Nanobody design against a Bacteroidota ribosomal-protein-alanine N-acetyltransferase

A proline in a target loop is the landmark of this site, with three aromatic side chains of the starting nanobody and a histidine gathered against it. Every structure and binding outcome here is computed, and none is measured.

Target, possibly one domain of the ribosomal-protein-alanine N-acetyltransferase: MNLPPYDKFPEIDSETIILREIQDDDIKDVVEISFYDAMPALTVENAKEMQDRINLDYQNGSSIHWGIANKQTNQIMGTLGYYRGFDHGIGELGCVLKSEFYGKGFMTTAMKLAAEFGINYMVLQK

Starting nanobody: EVQLVESGGGLVQAGGSLRLSCVASGITVSIAFLAWYRQPPGNERDWVATIAMVFIGYADSVKGRFTVSRDNAKNTLYLQMNSLEPEDTATYYCWDHFNRIWGQGTLVTVSS

This is the structural model for those sequences.
Amino acid sequence: MNLPPYDKFPEIDSETIILREIQDDDIKDVVEISFYDAMPALTVENAKEMQDRINLDYQNGSSIHWGIANKQTNQIMGTLGYYRGFDHGIGELGCVLKSEFYGKGFMTTAMKLAAEFGINYMVLQK
Amino acid sequence: EVQLVESGGGLVQAGGSLRLSCVASGITVSIAFLAWYRQPPGNERDWVATIAMVFIGYADSVKGRFTVSRDNAKNTLYLQMNSLEPEDTATYYCWDHFNRIWGQGTLVTVSS
Repeated sequence: MNLPPYDKFPEIDSETIILREIQDDDIKDVVEISFYDAMPALTVENAKEMQDRINLDYQNGSSIHWGIANKQTNQIMGTLGYYRGFDHGIGELGCVLKSEFYGKGFMTTAMKLAAEFGINYMVLQK
Repeated sequence: EVQLVESGGGLVQAGGSLRLSCVASGITVSIAFLAWYRQPPGNERDWVATIAMVFIGYADSVKGRFTVSRDNAKNTLYLQMNSLEPEDTATYYCWDHFNRIWGQGTLVTVSS
């Protein structure tokens, strides 16, 4: 398997979205979808702390998380990632969109891209 | 306009059970990101449980005793609280994470 961390954070794009690294200046715009271990972030400061823990998990090879950005505007519409490690070659995807972006195919597209990355690049079993 | 209205609180003896309700309007509970918090007298609000479209989670202090659920037809979030202890005494709030809105709260008092 080819597990995180990588030399360069892997961006993945399609016609409508790009899966990219969440930046510090994104945090204020994603509080409403920020959480760690099921606990929601109530403030921007909480969301930053949670993102730091997610980044640490990435560095330890136990997760990878992307922002789901609109390809035209670079606006973060949601988040997606493998969040429960990769034991036995199994990755589990989780995805959350901001409510105004549901029902437009963004979640389906994002999950397909990440699943293909997991199988083809990370060489997960499933 | 998004509104959350909690109900079901009251006085209960230790070991007893209560079910709290949070009726939502202006959102669809089946795709929402909702949580229960509680604020014990004189303390900060503590996270209790979360239910979102694809996951559920609980604070360690309530695992095995509390169950969060929803009824999509009634657009209502529930918290089933079993084996209640005096330390569970608090005002309980529902939280809509997407819209960052609190309900008004419902008081639960657990007597010994």

Numbering is sequential along each chain and follows no antibody scheme. The proline is target P40, touched by binder F33, W47, W95 and H97. Mutations are always in the binder, and each candidate is compared with its parent, the best design so far.

1. F33→W + F55→L changes a CDR1 residue lying against target F35 and P40 and a CDR2 residue against target F35 and A38. Predicted affinity is lower. Both replacements reach more target residues, but binder H97 loses its hydrogen bonds to the backbone of target V31 and S34. The added packing may not repay that loss.

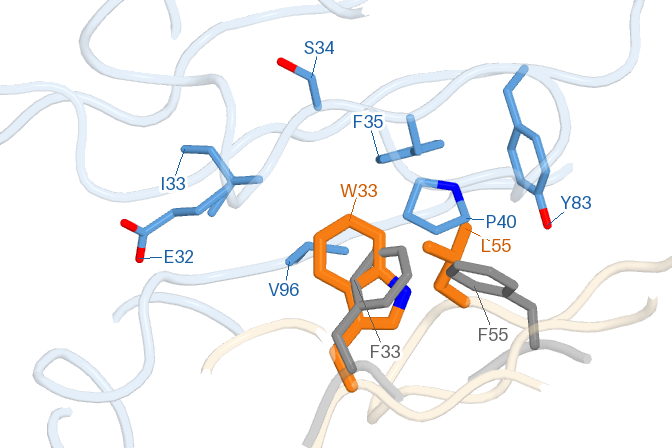
F33→W + F55→L near target F35, P40, Y83 and V96, with old side chains gray, new ones orange and target residues blue. In every panel, a dashed line is a polar contact in that particular model; a bond that most other predictions lack is treated as absent in the text.

2. In I56→N + F98→T, the CDR2 isoleucine has no stable contact, while the CDR3 phenylalanine touches target I33, V96, S99 and Y102. The candidate scores above its parent and replaces it. N56 makes a backbone hydrogen bond with target R84, T98 bonds to target Y102, and binder N99 to target S99. Polar partners may suit these hydroxyl-bearing residues, though neither mutation can take sole credit.

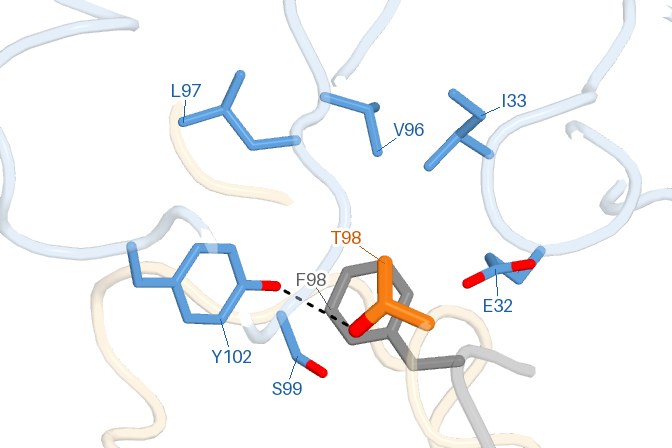
F98→T near target I33, V96, S99 and Y102.

3. H97→N + T98→R alters neighbours in CDR3. The histidine bonds to the backbone of target V31, E32 and S34, and the threonine to target Y102. The pair ranks worse. R98 keeps the Y102 bond and adds one to the target L97 backbone, but N97 retains only the E32 bond and contact with P40. Asparagine probably spans less of this loop than histidine.

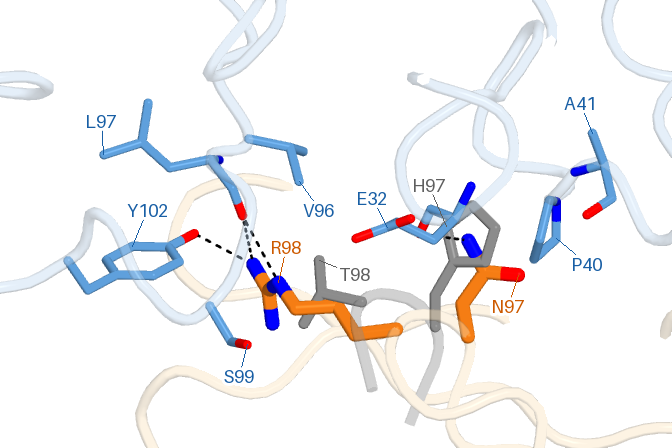
H97→N + T98→R near target E32, P40, L97 and Y102.

4. I31→L + R100→N replaces a CDR1 contact with target Y102 and a CDR3 arginine that touches target E32 and bonds to the L42 backbone. Predicted affinity is far lower, and the binder cannot be placed reliably. Losing a long, positive side chain beside a glutamate could matter, but so could the altered branching at 31.

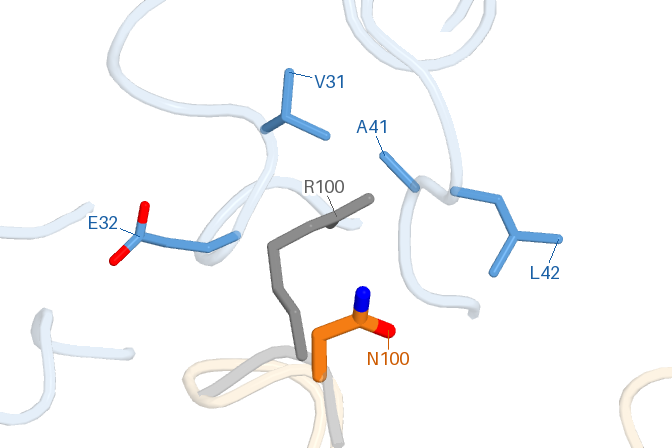
R100→N near target E32 and L42.

5. F55→Y + W95→F exchanges aromatics. Binder F55 now rests on target F35, A38, Y83 and V96, and W95, in CDR3, on target L42. The modelled interface deteriorates sharply. F95 still meets L42, but Y55 leaves Y83 and V96, and binder H97 loses backbone bonds. A hydroxyl may fit poorly in the largely nonpolar surroundings of 55.

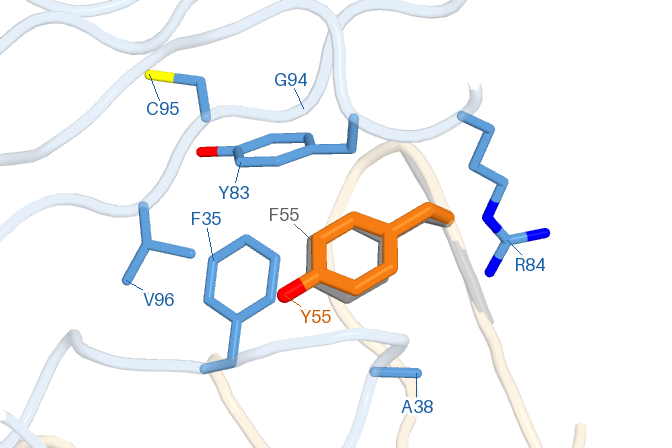
F55→Y near target F35, A38, Y83 and V96.

6. V54→I lengthens a CDR2 side chain that sits against target G94, in a strand. Predicted affinity is essentially unchanged, and the parent stays. I54 touches target M111 instead, apparently trading one small contact for another.

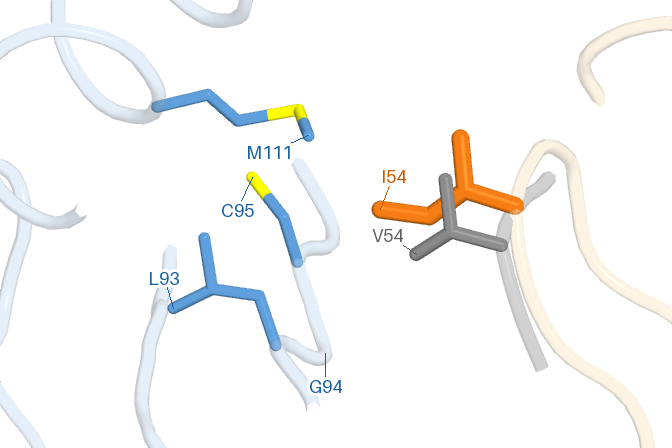
V54→I near target G94 and M111.

7. F55→Q + H97→N removes the ring against target F35, A38, Y83 and V96, along with the histidine bonded to the target's V31–S34 stretch. This candidate ranks far worse and has no dependable binding mode. The H97→N candidate seen earlier keeps its pose, so polar glutamine at 55 plausibly adds to the damage.

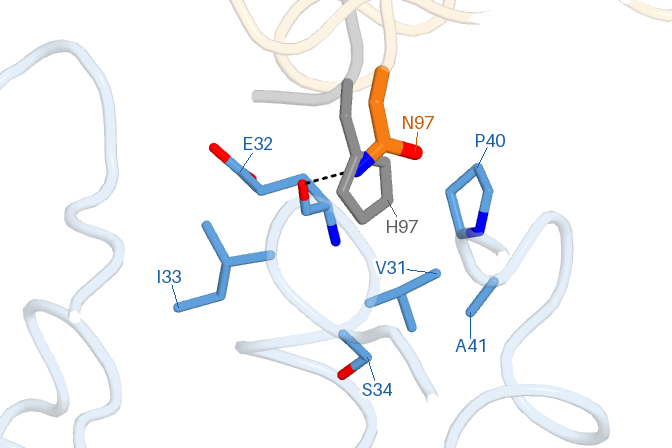
H97→N near target V31, E32, S34 and P40.

8. H97→Y alone changes the residue that bonds to that backbone stretch and lies against target E32, P40 and A41. It is expected to hurt severely, and no trustworthy pose emerges. Tyrosine is larger and lacks the ring nitrogens, suggesting that both the size and the hydrogen bonding of histidine matter.

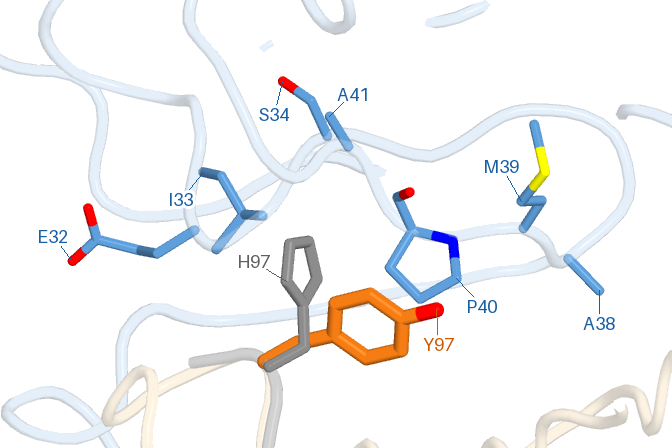
H97→Y laid onto the parent's pose, near target E32, S34, P40 and A41.

9. M53→L + N99→S involves a CDR2 contact with target M107 and a CDR3 hydrogen bond to target S99. The candidate scores below the parent. Leucine still meets M107, while the new serine has no lasting partner, perhaps because it is too short.

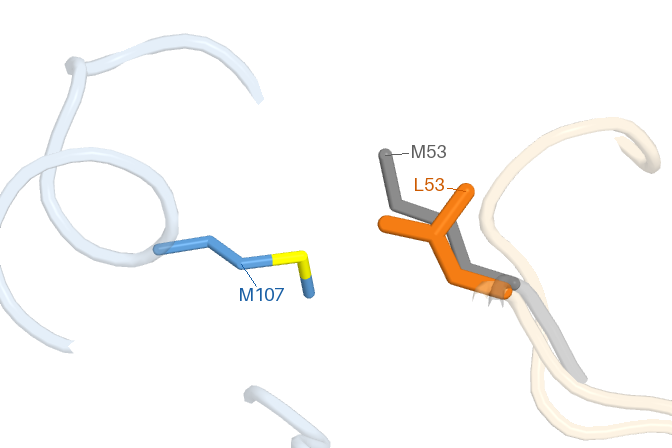
M53→L beside target M107.

10. T98→N swaps the threonine bonded to target Y102 for another small polar residue. The two designs rank about level, so the threonine stays. N98 only grazes the target and the Y102 bond goes, while binder M53 picks up Y102 and W95 regains target P40. That bond seems dispensable when other contacts compensate.

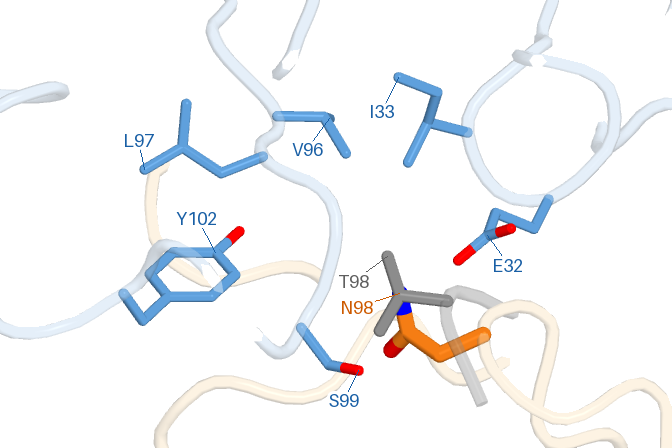
T98→N near target E32, I33, L97, S99 and Y102.

11. T50→A + F55→R changes two CDR2 residues that touch target A38. The threonine also bonds to its backbone, and the phenylalanine reaches target F35, Y83 and V96. Predicted affinity is much lower, with the binder's placement unresolved. A lost hydroxyl and a charge on a nonpolar patch are both plausible causes.

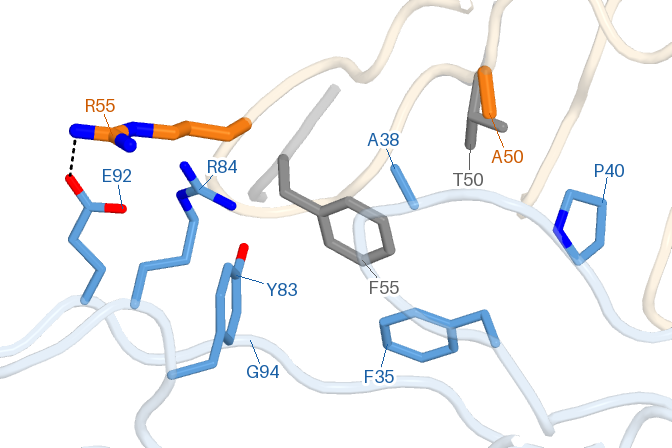
T50→A + F55→R near target F35, A38 and Y83.

12. V54→G strips away the side chain resting on target G94. The modelled interface improves, making this the new parent. G54 merely brushes target L93 and G94, but neighbouring binder M53 gains a backbone-to-backbone hydrogen bond with target C95. Glycine probably lets CDR2 settle against the strand in a way that valine and isoleucine do not.

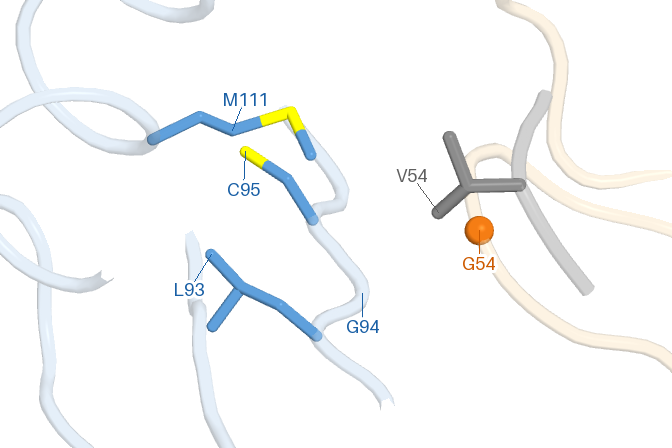
V54→G near target L93, G94 and C95.

13. F33→E puts an acid in place of the ring contacting target F35, P40 and V96. The candidate scores far below its parent. E33 keeps only V96, and binder Y37 also loses target P40. The likely cost is a charge in a hydrophobic pocket, made worse by target E32 nearby.

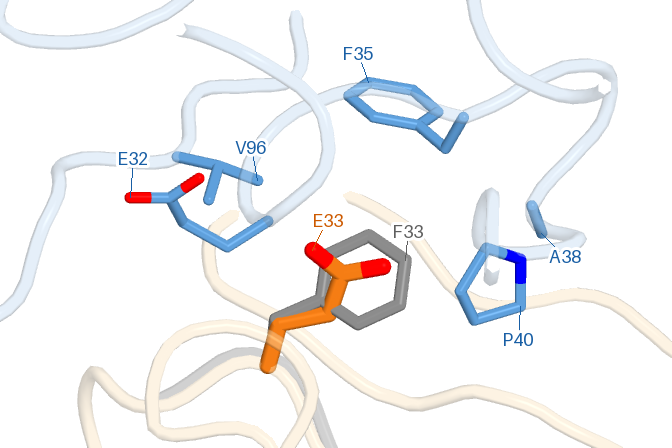
F33→E near target E32, F35, P40 and V96.

14. H97→N + T98→I changes the histidine, here bonded to the backbone of target V31 and S34, and the threonine bonded to target Y102. The pair is expected to hurt. I98 lies against target E32, K98 and S99, while N97 again holds only E32 and P40. Similar results with such different residues at 98 point toward the shared loss of histidine.

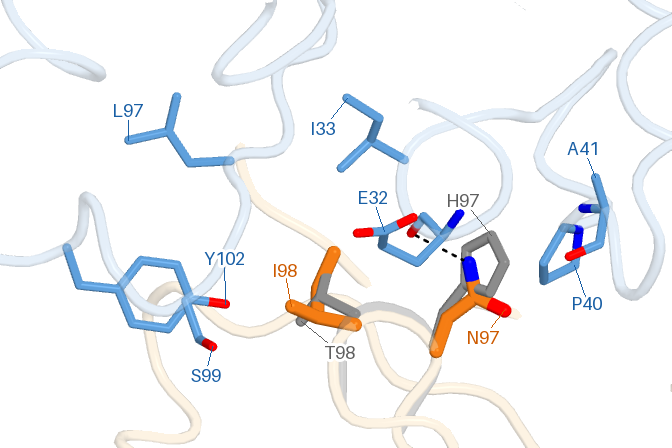
H97→N + T98→I near target E32, P40, S99 and Y102.

15. F55→L + W95→Y shrinks two side chains, one against target F35, A38, Y83, G94 and V96, the other against target L42. Predicted affinity is higher, and both mutations are carried forward. L55 keeps F35, A38 and Y83, Y95 keeps L42, and binder G54 gains a backbone hydrogen bond with target Y83. A smaller hydrophobe may let CDR2 sit closer, but F55→L also appears in the lower-ranked first candidate, so its own contribution is uncertain.

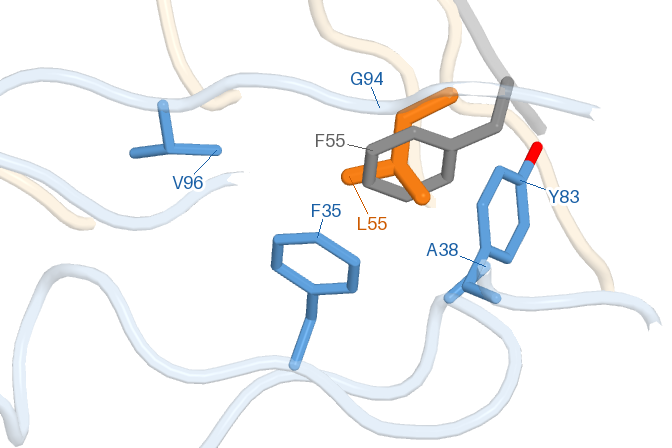
F55→L near target F35, A38, Y83 and V96.

16. T50→E + T98→V replaces the threonines bonded to the target A38 backbone and to target Y102. The candidate ranks far worse, without a credible docked position. Since T98→N gives up the Y102 bond at little cost, the long, charged side chain at 50 is the likelier culprit, though it is never tested alone.

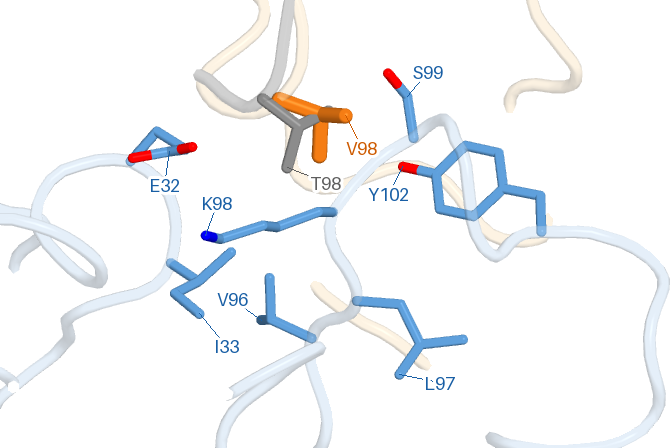
T98→V laid onto the parent's pose, near target E32, S99 and Y102.

Candidate 15 is the best overall, carrying V54→G + F55→L + I56→N + W95→Y + F98→T. It ranks far better than the start, and its interface is predicted with confidence.

Final nanobody: EVQLVESGGGLVQAGGSLRLSCVASGITVSIAFLAWYRQPPGNERDWVATIAMGLNGYADSVKGRFTVSRDNAKNTLYLQMNSLEPEDTATYYCYDHTNRIWGQGTLVTVSS

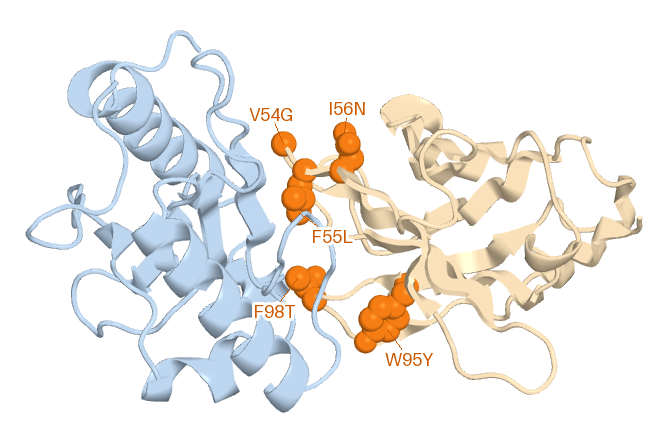
The final complex, with the target pale blue, the binder pale orange and side chains that differ from the start as orange spheres.

The predictions favor a binder that covers the target's E32–L42 loop with rings and well-placed hydrogen bonds. Single mutations give the firmest guidance: keep F33 against target P40 and V96, and keep H97, which finally lies against target P40 and L42 and bonds to the A41 backbone. Glycine at binder 54 is favored, probably because it helps CDR2 form backbone bonds with target C95 and Y83.

Paired changes suggest keeping a nonpolar residue at binder 55 for target F35, A38 and Y83, threonine at 50 for the A38 backbone, and R100, which ends in a salt bridge with target E32. Small polar side chains at binder 98 and 99 suit target Y102 and S99, and N56 accompanies a backbone bond with target R84. Binder W47 on target P40 and Y37 on target L42 complete the framework contact, though neither is varied.

The predictions argue against an acid at binder 33 and tyrosine at 97 and, less directly, against asparagine at 97, polar or charged groups at 55, and losing T50. More contacts alone do not make a design rank better.